# Side-chain swaps in a minibinder against a DjlA-domain protein

The target is a Burkholderiales protein containing a co-chaperone DjlA N-terminal domain. Its binding site is a mostly helical surface where hydrophobic side chains lie among charged ones, bordered by loops.

Target sequence: MRHYPVNSPQAAARIVALTVVADGDIAASEIECLDRLAVHEQLGLTRHELLTLLDHFCEDLLSSGQLNWADICPVDERTLADLMSEIEDFTLRLKVLRLCVELAEADAHVDDGESAVLSAAVEHWGLHREMFRPPARN

Starting 67-residue minibinder: MREEEEAWERLKARAERIYRSLSPEEKEQFNEFAERIRERADDDVDPDDIFFLSAYLFKVFKKRQRQ

Predicted structure:
Amino acid sequence: MRHYPVNSPQAAARIVALTVVADGDIAASEIECLDRLAVHEQLGLTRHELLTLLDHFCEDLLSSGQLNWADICPVDERTLADLMSEIEDFTLRLKVLRLCVELAEADAHVDDGESAVLSAAVEHWGLHREMFRPPARN
Amino acid sequence: MREEEEAWERLKARAERIYRSLSPEEKEQFNEFAERIRERADDDVDPDDIFFLSAYLFKVFKKRQRQ
Repeated sequence: MRHYPVNSPQAAARIVALTVVADGDIAASEIECLDRLAVHEQLGLTRHELLTLLDHFCEDLLSSGQLNWADICPVDERTLADLMSEIEDFTLRLKVLRLCVELAEADAHVDDGESAVLSAAVEHWGLHREMFRPPARN
Repeated sequence: MREEEEAWERLKARAERIYRSLSPEEKEQFNEFAERIRERADDDVDPDDIFFLSAYLFKVFKKRQRQ
């Protein structure tokens, strides 16, 4: 998998892409949904930049052999942790999660991908510690 | 534009249903969790977004506790 700068729009877009990628590809209906919700604008990308990012992501999935037809997540746990680690800014993390849930509501076919991203956020962003600890000062 | 706003309203309604389904103890945990997220978020983050995301994350967290 290629790497993007921490907190970059490309790093954020790739996490959102986890909700729409299936079998190393993104269906035309998913592209249409991304356009309908103006996901590129919400991430601070042009439409072309978003589509280029998505094409590179699918390319990386194919070359890494991470394709699963029956899985709810298109990448293995190590890769997922690496992708999640590229977003450190808390407000950006919230924006990414909002986009993932919004996509799942607008397109029922992404519902399983949304669950994988939310679970990864709990696991890798430490959100469960927020629930059971005194208010975070960080 | 209009469809995006309608989808967002549906998501908020689902979050409210999740909250209403919680036991009194779970509601207390949820409110504390949501408040901590609000404290860390930038001032320009919509409070409804915080409530909504907190509900979905809380649901995922409870689901993971069974594993």

All structures here were computed rather than measured, so every effect on binding is a prediction. Each mutant was made from the best design so far, and its swaps were carried forward only where stated.

## Arg40→Gly and Arg64→Tyr

With Arg40→Gly and Arg64→Tyr, the binder was predicted to hold the target less firmly. In binder helix 2, Arg40 had lain against target Phe90, formed a salt bridge with Glu130 and hydrogen-bonded to the Asn138 backbone. In helix 3, Arg64 had touched target Val122. The mutant could not be placed reliably. Glycine removes the side chain and tends to destabilize helices, but either swap could have been responsible.

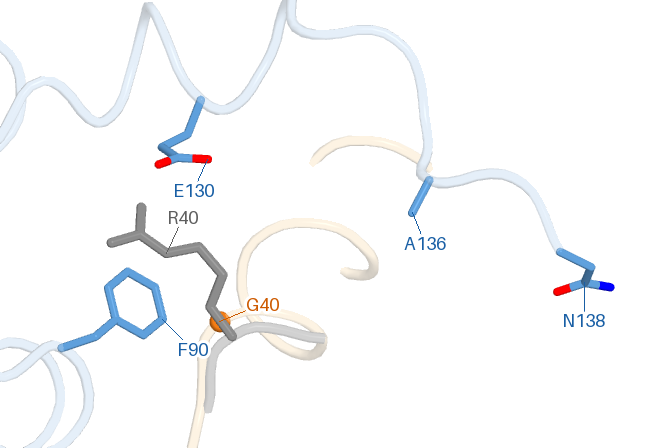
Arg40→Gly, with the old side chain gray, the new residue orange and target Phe90, Glu130 and Asn138 blue. The close-ups each come from a single predicted structure, whose polar contacts are dashed; a bond that most other predictions lack is treated as absent in the text.

## Glu4→Ala and Gln29→Asp

The complex with the Glu4→Ala, Gln29→Asp mutant was modelled as about as tight as that of the best design so far. In binder helix 1, Ala4 only grazed target Leu37, where glutamate had rested. In helix 2, Asp29 brushed target Met131, while glutamine had lacked a stable partner.

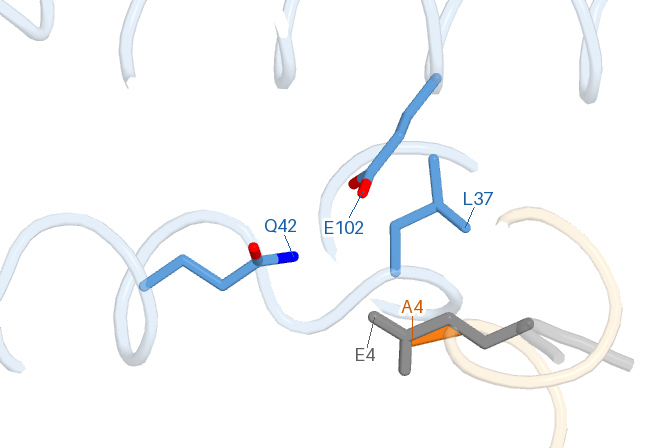
Glu4→Ala beside target Leu37, Gln42 and Glu102.

## Phe33→Leu and Arg40→Val

The predicted interaction suffered with Phe33→Leu and Arg40→Val. Binder Phe33, in helix 2, had leaned on target Glu130 and Met131. No dependable pose emerged, so the smaller side chain there and the missing charge at position 40 remained only possible causes.

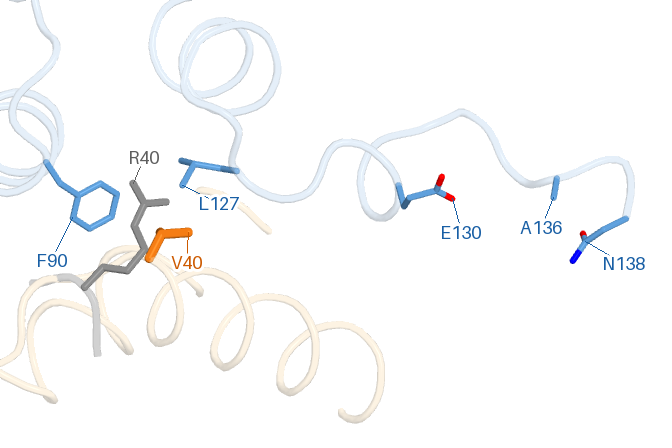
Arg40→Val near target Phe90, Leu127 and Glu130.

## Ile37→Trp, Leu57→Lys and Phe61→Trp

With Ile37→Trp, Leu57→Lys and Phe61→Trp, the binder's computed hold weakened. Binder Ile37 had met target Phe90 and Leu94. In helix 3, Leu57 had met target Leu97 and Leu127, and Phe61 target His128, Met131 and Phe132. Added bulk and charge may have disrupted this largely hydrophobic face, though the mutant's placement was uncertain.

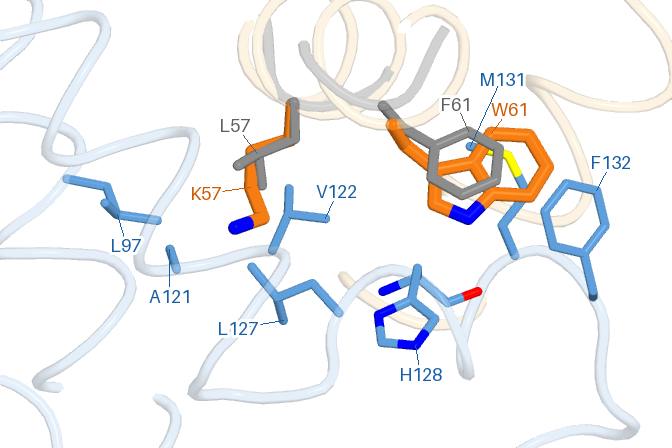
Leu57→Lys and Phe61→Trp laid onto the earlier pose, with target Leu97, Leu127, His128 and Met131.

## Trp8→Phe, Arg36→Asn and Arg40→Lys

The Trp8→Phe, Arg36→Asn, Arg40→Lys mutant was predicted to bind more tightly than the best design so far, and all three swaps were kept. Binder Phe8 preserved the contact with target Arg98. Asn36 still hydrogen-bonded to the target backbone at Glu130 and Arg133, though no longer at Met131. Lys40 stayed against target Phe90 and salt-bridged to Glu130, which binder Ile37 now also reached. Smaller side chains thus did similar work, but none could be credited alone.

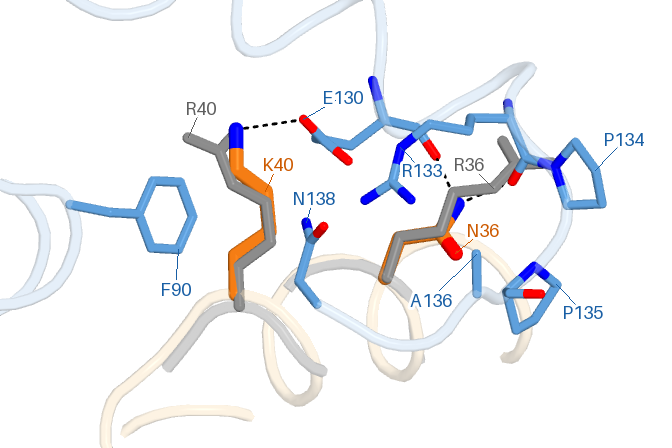
Arg36→Asn and Arg40→Lys with target Phe90, Glu130 and Arg133.

## Gln65→Glu

The modelled interaction was essentially unaffected by Gln65→Glu. Near the binder's C-terminus, glutamine had only skimmed target Phe132, and glutamate found no lasting partner. Elsewhere, binder Arg10 gained a hydrogen bond to the target Glu105 backbone, while binder Phe8 and Tyr56 lost contact with target Arg98 and Glu114, respectively.

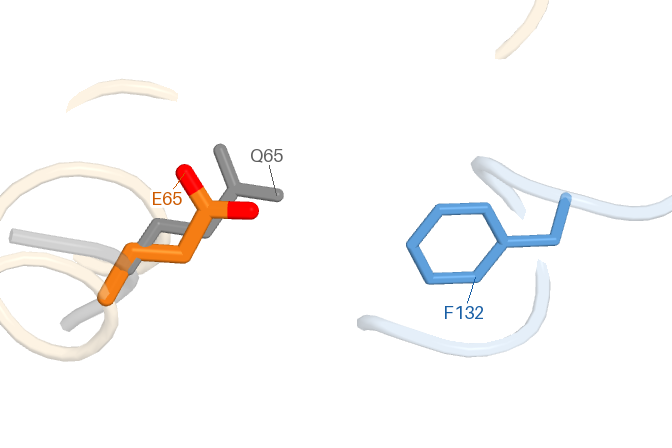
Gln65→Glu beside target Phe132.

## Phe61→Val

With Phe61→Val, the binder was predicted to grip the target more firmly, and the swap was kept. Valine retained target His128 and Met131 and exchanged Phe132 for Val122, which binder Val60 now touched too. Removing the ring probably let helix 3 settle better against the target.

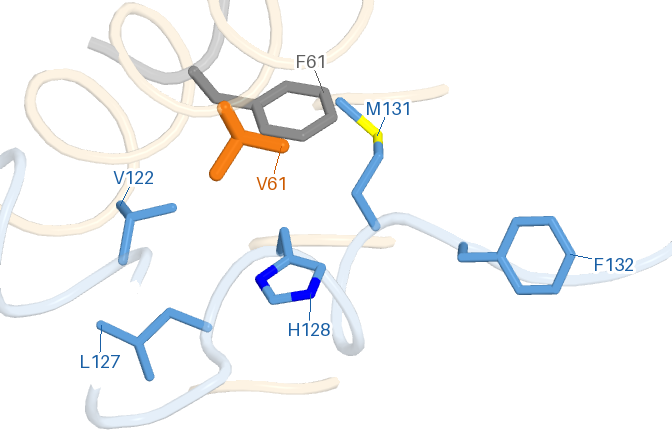
Phe61→Val among target Val122, His128, Met131 and Phe132.

## Glu3→Ile, Ala41→Leu and Arg64→Glu

The computed complex with Glu3→Ile, Ala41→Leu and Arg64→Glu was far weaker than that of the best design so far. In the binder loop, Leu41 reached beyond target Phe90 to Thr91 and Leu94. Binder Asp42 lost its hydrogen bonds and packing with target Thr91, perhaps through crowding. Glu64 traded a salt bridge with target Glu123 and contact with His128 for a hydrogen bond to Ser119, and binder position 3 lost target Arg36. Any of these could have contributed.

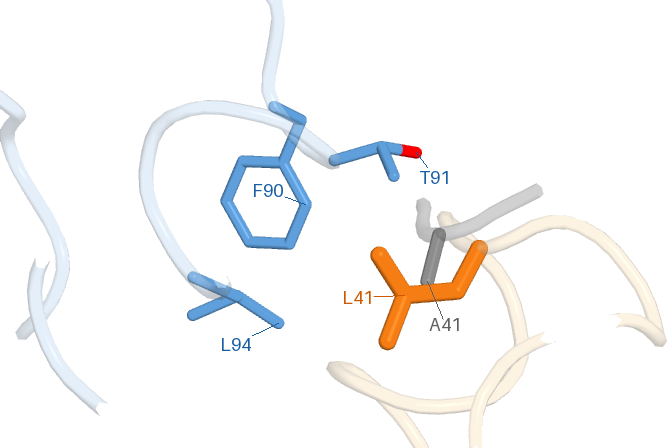
Ala41→Leu with target Phe90, Thr91 and Leu94.

## Ala7→Ile

The predicted interaction benefited from Ala7→Ile, which was carried forward. In binder helix 1, alanine had scarcely reached target Glu102, Glu105 and Ala106, whereas isoleucine nestled against them. It likely filled spare room, since even glutamates offer nonpolar surface along their carbon stems.

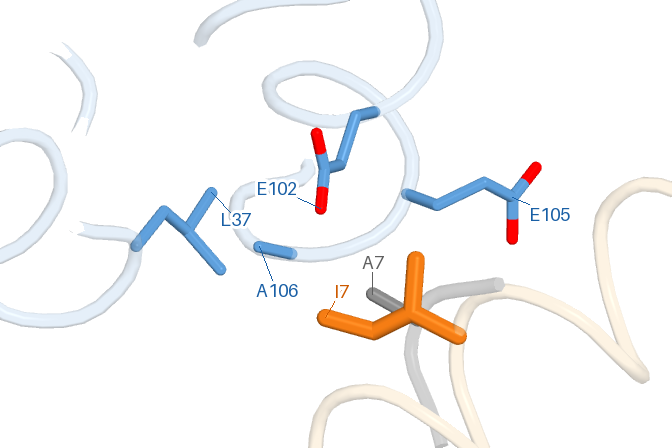
Ala7→Ile near target Leu37, Glu102, Glu105 and Ala106.

## Asp49→Phe, Tyr56→Trp and Val60→Ile

With Asp49→Phe, Tyr56→Trp and Val60→Ile, all in helix 3, the binder was expected to hold far less firmly. Phe49 touched target Arg98 but could not replace aspartate's salt bridge. Trp56 added target Leu118 to its Val101 contact, and Ile60 shifted from target Ser119 and Val122 to Glu114 and Leu118. Binder Ala41, Leu53 and Arg64 also lost contacts. The broken charge pair and the extra bulk were both plausible causes.

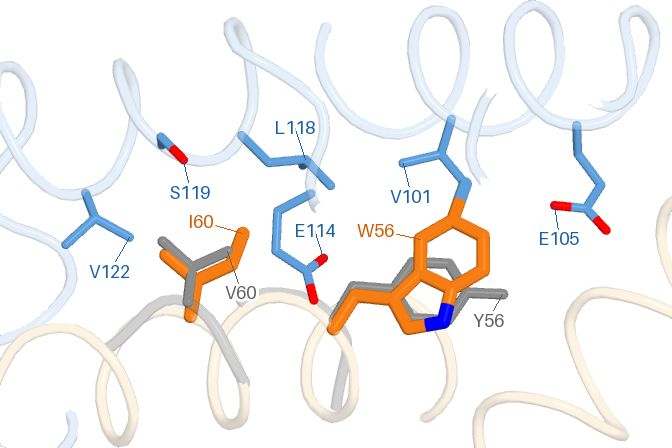
Val60→Ile and Tyr56→Trp with target Val101, Glu114, Leu118 and Val122.

## Ile7→Thr, Glu35→Val and Leu57→Ile

The Ile7→Thr, Glu35→Val, Leu57→Ile mutant was modelled to bind less tightly than the best design so far. Thr7 lost target Ala106, while Val35 stayed on target Pro135 and Ile57 on target Leu97 and Leu127. With the partners so similar, the contacts did not single out a cause.

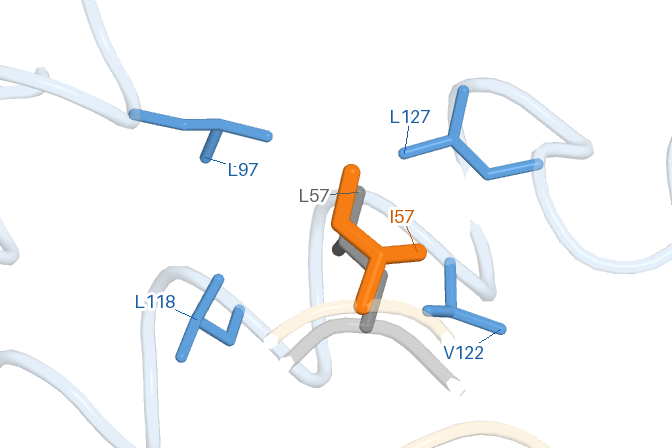
Leu57→Ile among target Leu97, Leu118, Val122 and Leu127.

## Leu57→Lys

The computed interaction suffered greatly with Leu57→Lys alone, and no trustworthy pose was found. Leucine had sat against target Leu97 and Leu127. Burying a charge among such side chains is costly, which likely explained this result and may have contributed to the earlier triple mutant's.

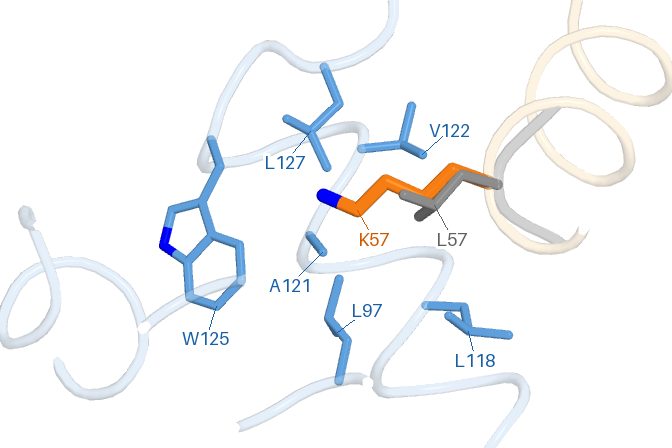
Leu57→Lys laid onto the earlier pose, with target Leu97, Trp125 and Leu127.

## Glu39→Arg

With Glu39→Arg, the binder was predicted to hold about as firmly. In helix 2, glutamate had touched target Pro135 and hydrogen-bonded to the Ala136 backbone, while arginine merely brushed target Arg133. These loop contacts apparently mattered little.

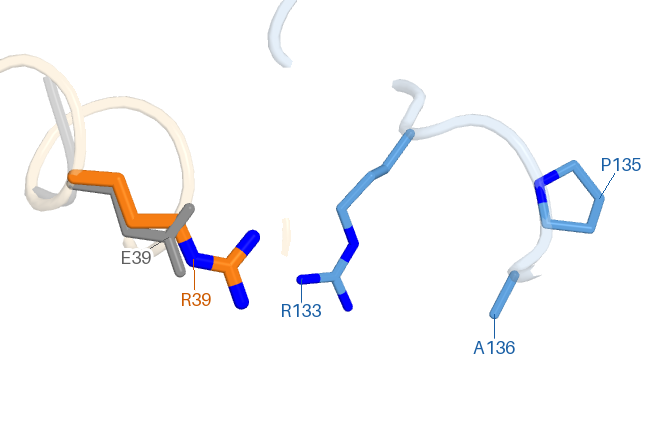
Glu39→Arg beside target Arg133, Pro135 and Ala136.

## Glu16→Arg and Glu32→Ile

The modelled complex with Glu16→Arg and Glu32→Ile was tighter than that of the best design so far, and both swaps were kept. In binder helix 2, Ile32 rested on target Phe132 and Arg133, a region glutamate had only grazed. Binder Asn36 gained a hydrogen bond to the target Phe132 backbone, though some contacts elsewhere lapsed. Position 16 had no stable target partner either way, making Ile32 the likelier, but unproven, contributor.

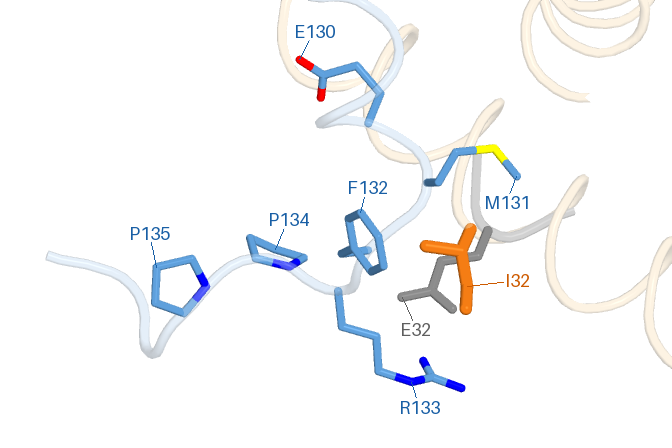
Glu32→Ile with target Met131, Phe132 and Arg133.

## Leu11→Ser and Ala41→Arg

The predicted interaction suffered severely with Leu11→Ser and Ala41→Arg. In binder helix 1, Leu11 had lain against target Val101 and Glu105, which serine hardly reached. Arg41, like alanine before it, made only glancing contact, and binder Ile37 lost target Leu94. Serine's polarity or the large charged loop residue could have been to blame.

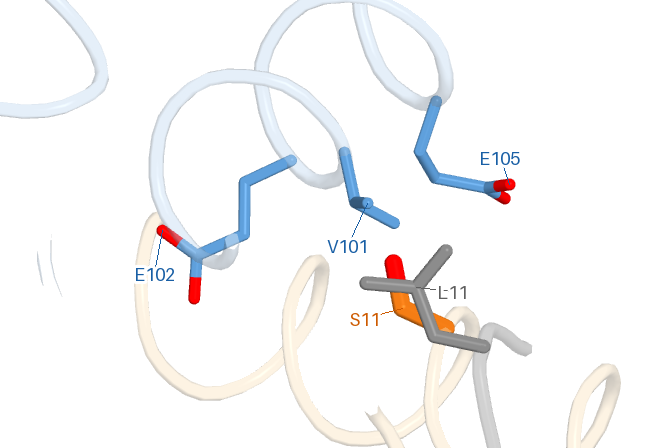
Leu11→Ser near target Val101, Glu102 and Glu105.

## Met1→Ser and Leu11→Ala

With Met1→Ser and Leu11→Ala, the binder's computed hold strengthened, and both swaps were kept. Position 1 made no lasting contact before or after, and Ala11 only skimmed target Val101. However, binder Glu3 gained target Leu37, and Glu4 gained target Glu102 and a hydrogen bond to Gln42, while binder Arg10 lost its salt bridge to target Glu105. Small, helix-favoring alanine may have let helix 1 reseat. Lost bulk alone therefore seemed a poor explanation for the serine mutant.

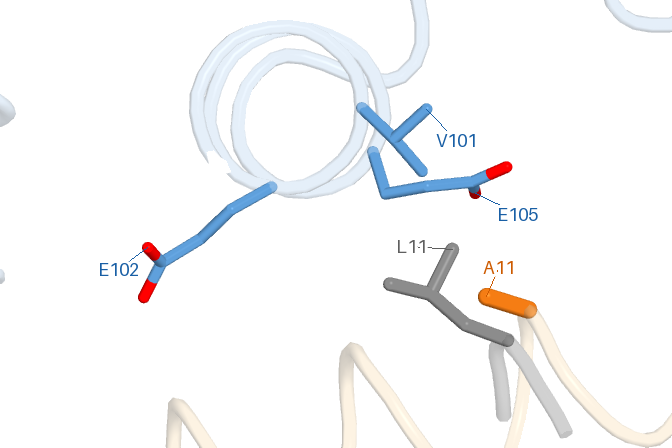
Leu11→Ala near target Val101, Glu102 and Glu105.

## Ile32→Thr and Lys40→Arg

The Ile32→Thr, Lys40→Arg mutant was predicted to bind about as tightly as the best design so far. Thr32 loosened the contact with target Phe132 and Arg133. Arg40 kept target Phe90 and the Glu130 salt bridge but approached the like-charged Arg93. Unless the swaps offset each other, neither isoleucine nor lysine was essential.

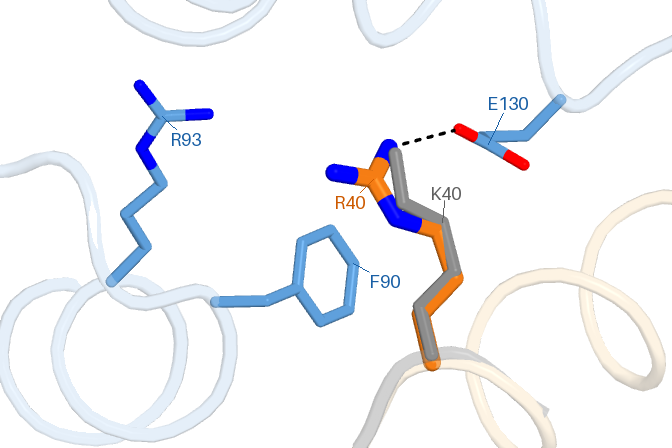
Lys40→Arg with target Phe90, Arg93 and Glu130.

## The resulting design

The best design overall carried Met1→Ser, Ala7→Ile, Trp8→Phe, Leu11→Ala, Glu16→Arg, Glu32→Ile, Arg36→Asn, Arg40→Lys and Phe61→Val. It was predicted to bind far better than the start, with a confidently modelled interface.

Final sequence: SREEEEIFERAKARARRIYRSLSPEEKEQFNIFAENIREKADDDVDPDDIFFLSAYLFKVVKKRQRQ

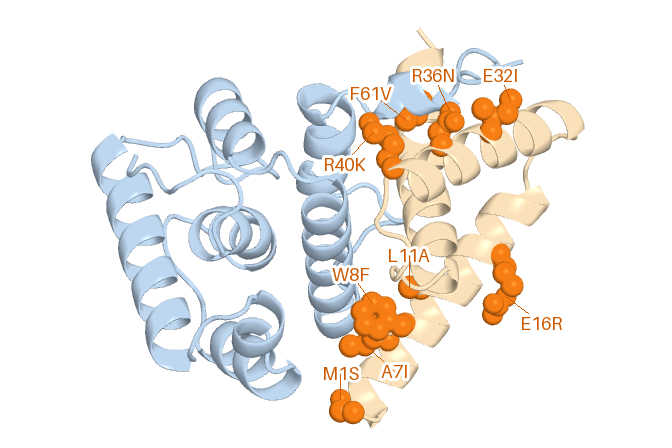
The final complex, with the target pale blue, the binder pale orange and side chains that differ from the start as orange spheres.

## What this target wants

The predictions favored a hydrophobic center: binder Ile37, Leu53 and Leu57 against target Phe90, Leu94, Leu97 and Leu127, with compact valines at binder positions 60 and 61 near target Val122. In helix 1 they favored isoleucine at position 7 and accommodated alanine at 11.

Around that center, the favored designs kept lysine or arginine at binder position 40 for target Glu130, Asp49 for target Arg98 and Arg64 for target Glu123. They also kept hydrogen bonds from binder Asp42 to target Thr91 and from position 36 to the target backbone.

The clearest thing to avoid was lysine at binder position 57. On evidence from combined swaps only, the predictions also disfavored small uncharged residues at 40, large ones at 41, serine at 11, loss of the charge pairs at 49 and 64, and extra bulk along helix 3.